# Mutating a nanobody against a glutaredoxin domain

The starting design is a nanobody that sits with all three CDR loops against its target, a glutaredoxin domain-containing protein from unclassified Theionarchaea. Every structure and outcome here is computed, not measured.

Starting design: QVQLVESGGGLVQAGGSLRLSCAASGFDLDFRSMHWYRQAPGKEREWVAAIFLLLDFRHYADSVKGRFTISRDNAKNTVYLQMNSLKPEDTAVYYCNVVGQDDDGDEEDYWGQGTQVTVSS

Target: MNYSLDKYTTHVKGENRGNIVMFTLNSCPWCRKTKQLLNTIGVEYSYVDIDCAAREDRQRLMETLEKWNPACIFPTVVINKDQCISGHNQFRIREALEKHQSTVDKEN

Structure prediction before any mutation:
Amino acid sequence: MNYSLDKYTTHVKGENRGNIVMFTLNSCPWCRKTKQLLNTIGVEYSYVDIDCAAREDRQRLMETLEKWNPACIFPTVVINKDQCISGHNQFRIREALEKHQSTVDKEN
Amino acid sequence: QVQLVESGGGLVQAGGSLRLSCAASGFDLDFRSMHWYRQAPGKEREWVAAIFLLLDFRHYADSVKGRFTISRDNAKNTVYLQMNSLKPEDTAVYYCNVVGQDDDGDEEDYWGQGTQVTVSS
Repeated sequence: MNYSLDKYTTHVKGENRGNIVMFTLNSCPWCRKTKQLLNTIGVEYSYVDIDCAAREDRQRLMETLEKWNPACIFPTVVINKDQCISGHNQFRIREALEKHQSTVDKEN
Repeated sequence: QVQLVESGGGLVQAGGSLRLSCAASGFDLDFRSMHWYRQAPGKEREWVAAIFLLLDFRHYADSVKGRFTISRDNAKNTVYLQMNSLKPEDTAVYYCNVVGQDDDGDEEDYWGQGTQVTVSS
């Protein structure tokens, strides 16, 4: 795990639907809406507000984001270190979470 | 509709300078990166530089670092690539690129038509 990422990571408790990590900006309205969405659904996730990081660490955090999402769109939601959802894409976020819910809960 | 229009290419002698422009319309760049790529004949498209103005983030390929500077005009939705100390190996078609999103939030790549840069020895 990247040192800069660990240092600035905030954990939000909730139902485990996979490893969810968001790259965000505190100043970005879409990032706040995405956090609100996940909070309402009640899933466990982590996020990193890059604009709140110390200046010397922002470069490395942005380079980490760029590896997942070269467009550097905020937010970027990374699920299970595999799937990347770019932007406040409510439809794709819900779809990904339903996939994990179907695996755990069964009732489809 | 999103459009990207490059300009400023041309023929220049080695050691010379050119300034490329990429004018963007149809979306807000504040939370996105704009990129410059280039493609020489018979080669794959190569990433050159990126800019994310909100975080004062600029990043360059090693081959152009120290010679090229990416910037934005605050009064326009336009990004520039200042190319100094040009070499024949910089000869290529230069493209600007932004990743956008459709109404469903799915990514769509946007590319300009390109502008030719030719550096003679």

Residues are numbered sequentially along each chain, not by an antibody scheme. In CDR1, Phe31 rests on target Cys28. In CDR2, Phe52 and Leu55 cover the target's hydrophobic Leu25, Met62 and Phe74, while Phe57 meets its Gln59 and Met62. In CDR3, Val99 lies against target Ala71 and Ile73, and Glu107 hydrogen-bonds to target Ser86. Each design is built from and compared with the best so far, the incumbent.

## 1. D106R

What does reversing this CDR3 charge do?

Prediction: D106R ranks lower. The aspartate only grazes target Asn89 and Arg92. Arginine might repel the latter, but the mutant cannot be placed reliably.

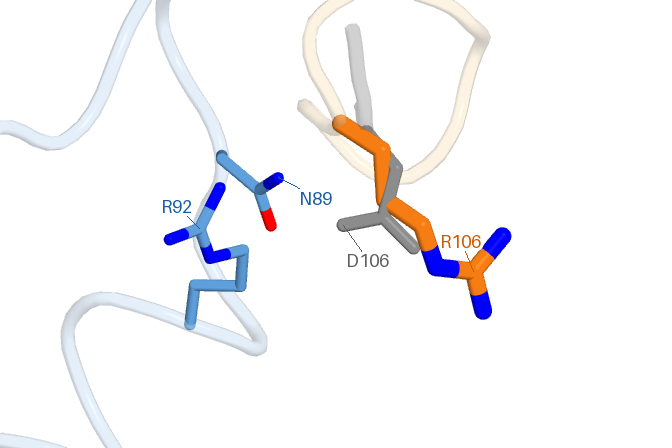
D106R overlaid on the earlier pose near target Asn89 and Arg92, with the old side chain gray, the new orange and target residues blue. In every panel, a dashed line is a polar contact in that particular model; the text goes by what most predictions agree on, which may be fewer bonds.

## 2. R58M

How does methionine fare at this CDR2 position?

Prediction: R58M is expected to give a weaker binder. The arginine hardly reaches target Gln59 and the mutant's pose is uncertain, so contacts offer no explanation.

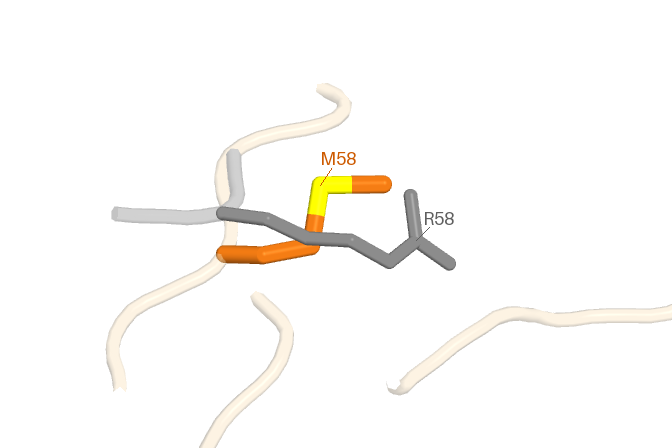
R58M, with no target residue near enough to draw.

## 3. S33N, F57D, D104K

What follows from one mutation in each loop?

Prediction: The combination is predicted to be deleterious, and no dependable pose emerges. Binder Ser33 and Asp104 make only marginal contacts, so losing the ring against target Gln59 and Met62 is a plausible cause, though untested alone.

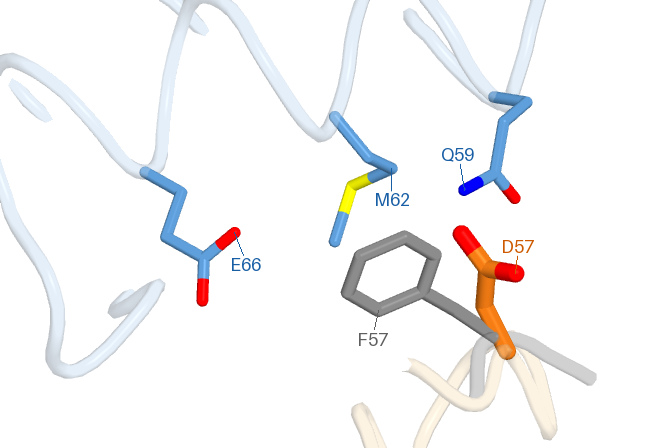
F57D overlaid on the earlier pose near target Gln59, Met62 and Glu66.

## 4. R32F, D106G, E107D

What if CDR1 gains a ring while two CDR3 residues shrink?

Prediction: This design ranks lower, with its placement unresolved. Binder Arg32 and Asp106 are peripheral, whereas shortening Glu107 may cost its hydrogen bond to target Ser86. The effects cannot be separated.

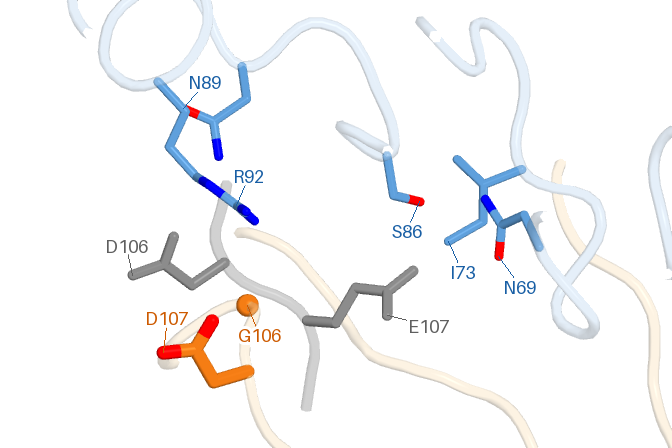
E107D and D106G overlaid on the earlier pose near target Ile73, Ser86, Asn89 and Arg92.

## 5. F31Y, Q101L

What comes of a hydroxyl in CDR1 and a leucine in CDR3?

Prediction: The modelled interface improves, and this design becomes the incumbent. Binder Tyr31 keeps the contact with target Cys28 and adds Leu25. Where binder Gln101 skims target Ile73 and Gly87, leucine settles against Ile73, a natural hydrophobic partner. The backbone of binder Arg58 also gains a hydrogen bond to target Gln59. Either mutation, or both, could be responsible.

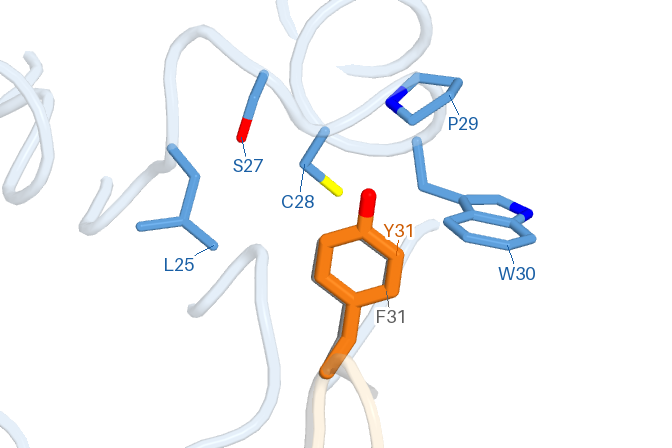
F31Y beside target Leu25, Ser27, Cys28, Pro29 and Trp30.

## 6. L55N, R58Y

How do asparagine and tyrosine suit CDR2?

Prediction: The pair ranks far lower. Binder Leu55 covers target Leu25, Ile50, Asp51, Met62 and Phe74, a mostly nonpolar patch that probably suits an amide poorly. R58Y may also contribute, and the new pose is unreliable.

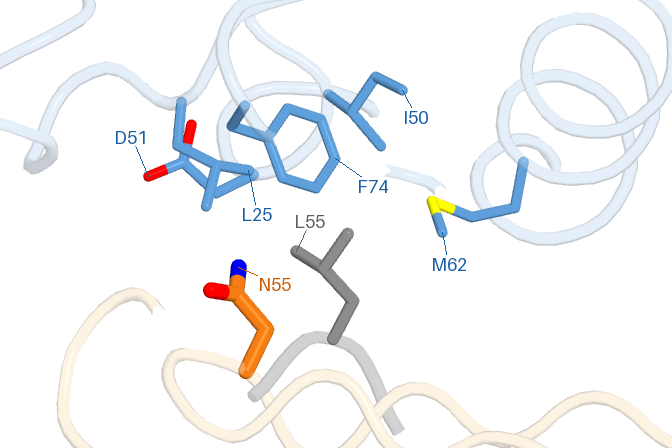
L55N beside target Leu25, Ile50, Asp51, Met62 and Phe74.

## 7. D106L

What happens when this CDR3 position becomes nonpolar?

Prediction: D106L is predicted to improve binding greatly and is carried forward. In the incumbent, the aspartate forms a salt bridge with target Arg92; leucine instead lies against target Asn89. Binder Gly105 trades its hydrogen bond to Asn89 for a backbone-to-backbone bond with target His88, and binder Leu101 gains target Trp30 and Gly87. A closer fit of the loop apparently outweighs the salt bridge.

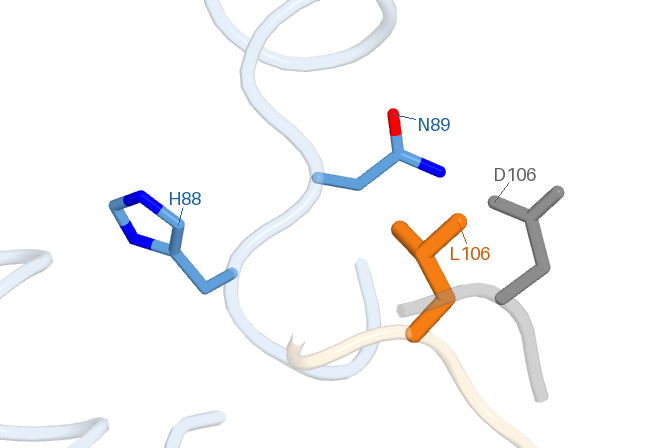
D106L near target His88 and Asn89, with the old binder overlaid on the new pose.

## 8. D30E, F57Y, E107V

What results from a longer acid, an added hydroxyl and a valine?

Prediction: Together they are predicted to be beneficial, and all three are kept. Binder Tyr57 retains the incumbent's contacts with target Gln59, Met62, Glu63 and Glu66, adds Cys72 and hydrogen-bonds to Glu66. Binder Val107 stays against target Ile73 and Ser86 but gives up the hydrogen bond, while binder position 30 has no lasting contact either way. No single mutation can be credited.

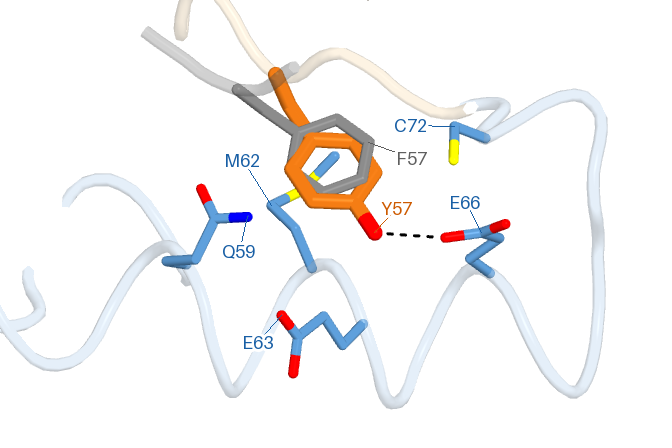
F57Y beside target Gln59, Met62, Glu63, Glu66 and Cys72.

## 9. Y31F, Y57S, G105R

What if two tyrosines and a CDR3 glycine are replaced?

Prediction: A much weaker binder is expected, with no trustworthy pose. In the incumbent, Tyr31 hydrogen-bonds to target Ser27, which phenylalanine's side chain cannot do. Serine lacks the ring that spans the target's Met62 helix, and arginine might disturb the backbone bond to target His88. Any of these could matter.

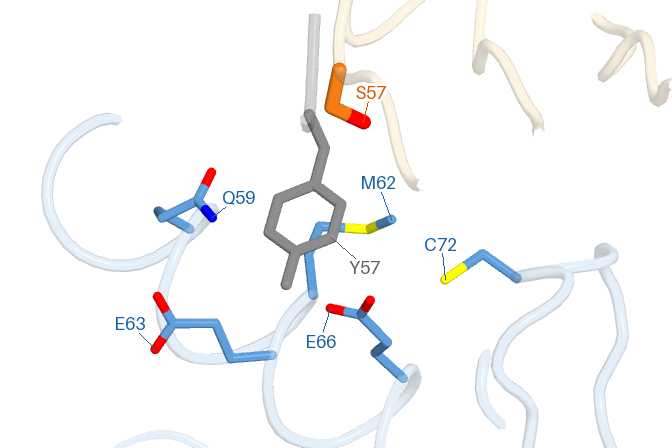
Y57S beside target Gln59, Met62, Glu63, Glu66 and Cys72.

## 10. G100T, D104E

How does CDR3 respond to two larger residues?

Prediction: The modelled interface deteriorates sharply. Before and after, binder position 100 has no stable contact and 104 only brushes target Trp30 and His88. Elsewhere, binder Tyr31 loses a hydrogen bond to target Ser27 and binder Tyr57 leaves target Cys72, although binder Leu55 gains contacts. The effect may be indirect, through loop shape.

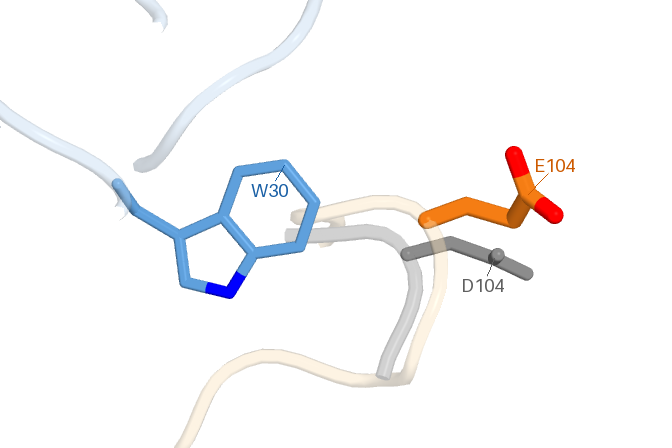
D104E near target Trp30.

## 11. Y31N

What does a small amide do in CDR1?

Prediction: Y31N is predicted to impair binding. Tyrosine covers target Leu25, Ser27, Cys28 and Pro29, hydrogen-bonding to both the backbone and side chain of Ser27. Asparagine keeps none of this, probably because it is too short.

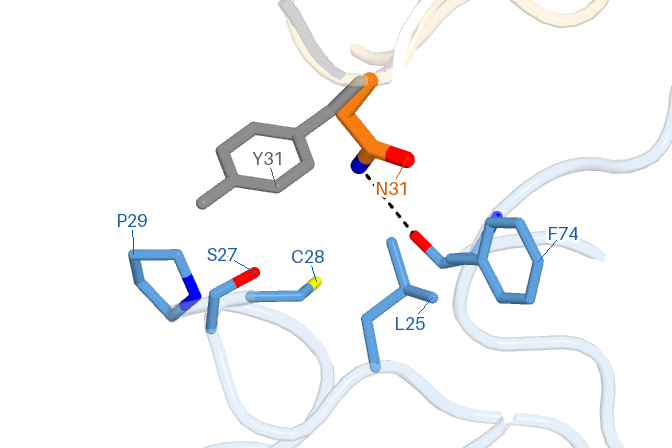
Y31N beside target Leu25, Ser27, Cys28, Pro29 and Phe74.

## 12. R58T, G100T

How do threonines in CDR2 and CDR3 fare?

Prediction: This design ranks far lower. Neither position holds the target in the incumbent, and binder Thr58 merely grazes target Gln59, yet binder Tyr31 and Tyr57 both lose contacts. G100T also appears in design 10, suggesting that the loop needs glycine's flexibility, though that mutation is not isolated.

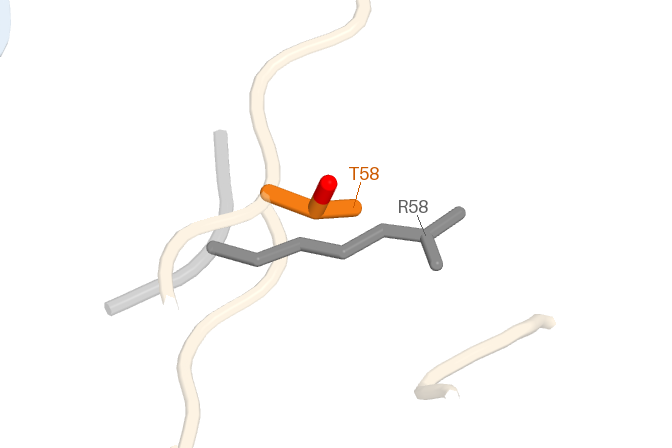
R58T, with no target residue close enough to show.

## 13. L101A, G105V

What if one CDR3 residue shrinks and another grows?

Prediction: The pair is predicted to be strongly deleterious, and its pose is uncertain. Alanine probably cannot match leucine's reach to target Trp30, Ile73 and Gly87, while branched valine may distort the backbone that bonds to target His88.

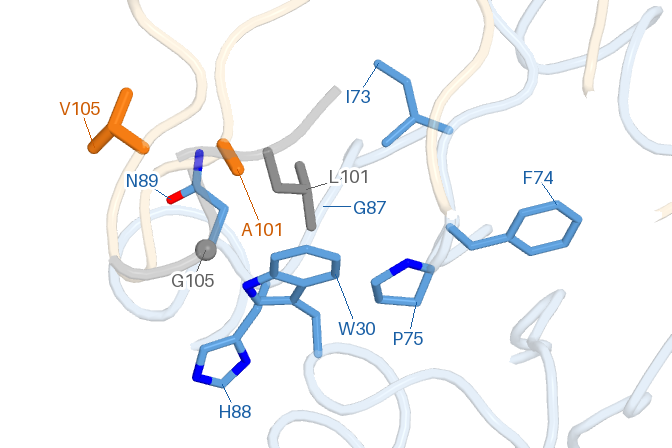
L101A and G105V near target Trp30, Ile73, Gly87, His88 and Asn89.

## 14. D102N

What does removing this CDR3 charge do?

Prediction: D102N is predicted to be neutral, and the incumbent stays. Acid and amide alike only skim target Trp30, so the charge seems unimportant.

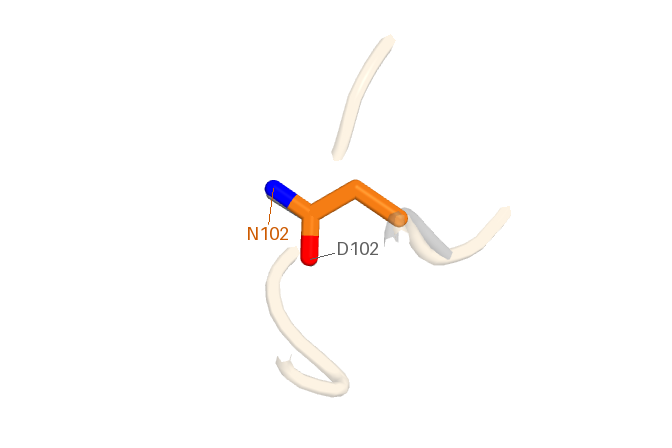
D102N, with no target residue within drawing range.

## 15. Y57K

How does lysine fare opposite the target's glutamates?

Prediction: Y57K is expected to give a far weaker binder. Lysine might pair with target Glu63 or Glu66, but no reliable pose emerges. Charge apparently cannot replace the ring's broad packing and its hydroxyl's bond to Glu66.

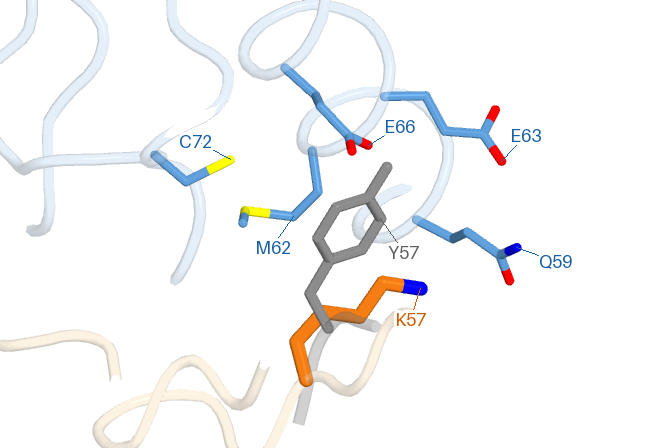
Y57K beside target Gln59, Met62, Glu63, Glu66 and Cys72.

## 16. Y31S, S33Y, V99N

What if CDR1 swaps its tyrosine and serine while CDR3 gains an amide?

Prediction: The modelled interface deteriorates greatly. Binder Ser31 loses the tyrosine's contacts around target Cys28. Binder Tyr33 gives up serine's hydrogen bond to the backbone of target Ala71, instead resting on Ala71 and Cys72 and bonding to Glu66. Binder Asn99 meets target Ile73, and binder Asp56 gains a salt bridge to target Arg55. These gains seemingly cannot offset the losses.

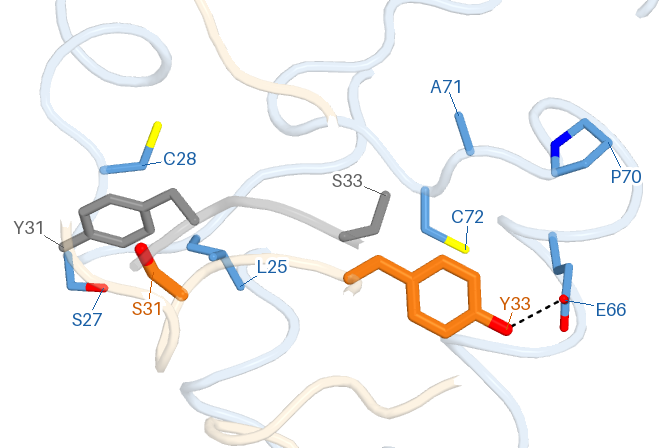
S33Y and Y31S near target Leu25, Ser27, Cys28, Glu66, Ala71 and Cys72.

## 17. L54A, L55Q, L106N

What follows from replacing three leucines?

Prediction: The design ranks far lower and cannot be placed with confidence. Binder Leu54 is peripheral, but Leu55 rests on target Met62 and Leu106 on target Asn89. Lost nonpolar packing is a plausible cause, though each mutation's share is unknown.

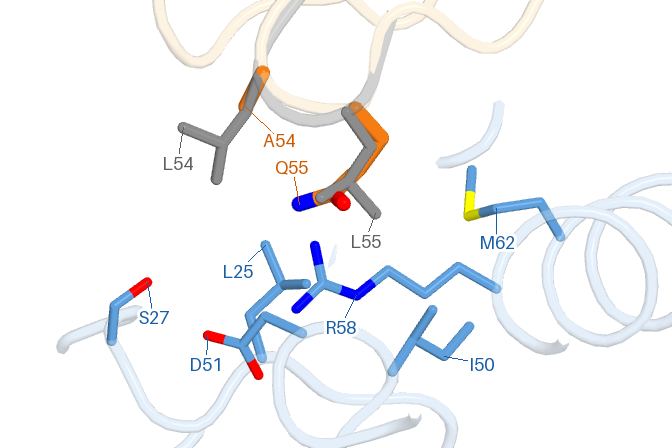
L55Q and L54A overlaid on the earlier pose near target Leu25, Ser27, Ile50 and Met62.

## What this target wants

The best is design 8, which carries D30E, F31Y, F57Y, Q101L, D106L and E107V. It ranks far higher than the start, and its interface is predicted with confidence.

Final design: QVQLVESGGGLVQAGGSLRLSCAASGFDLEYRSMHWYRQAPGKEREWVAAIFLLLDYRHYADSVKGRFTISRDNAKNTVYLQMNSLKPEDTAVYYCNVVGLDDDGLVEDYWGQGTQVTVSS

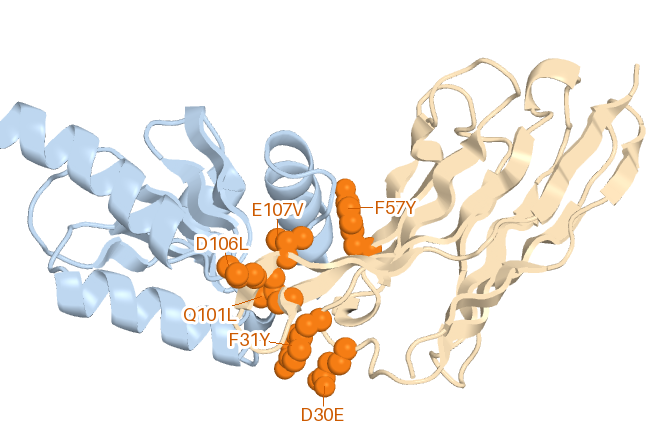
The final complex, with the target pale blue, the binder pale orange and side chains that differ from the start as orange spheres.

The predictions favor tyrosines that both pack and hydrogen-bond: binder Tyr31 on the target's Ser27 loop and binder Tyr57 along its Met62 helix, bonded to Glu66. Nonpolar binder Phe52 and Leu55 cover the patch around target Met62. Binder Ser33 and His59 add hydrogen bonds to the target backbone at Ala71 and Pro70, respectively, and His59 also bonds to target Glu66.

In CDR3, they favor aliphatic side chains: Leu101 against target Trp30 and Ile73, Leu106 against target Asn89, and Val107 against target Ile73 and Ser86. Binder Gly105 supplies a backbone bond to target His88.

They disfavor small or charged replacements for the two tyrosines. Less certainly, since these changes come only in combinations, they also disfavor polar residues at binder position 55 and larger residues in place of Gly100 or Gly105.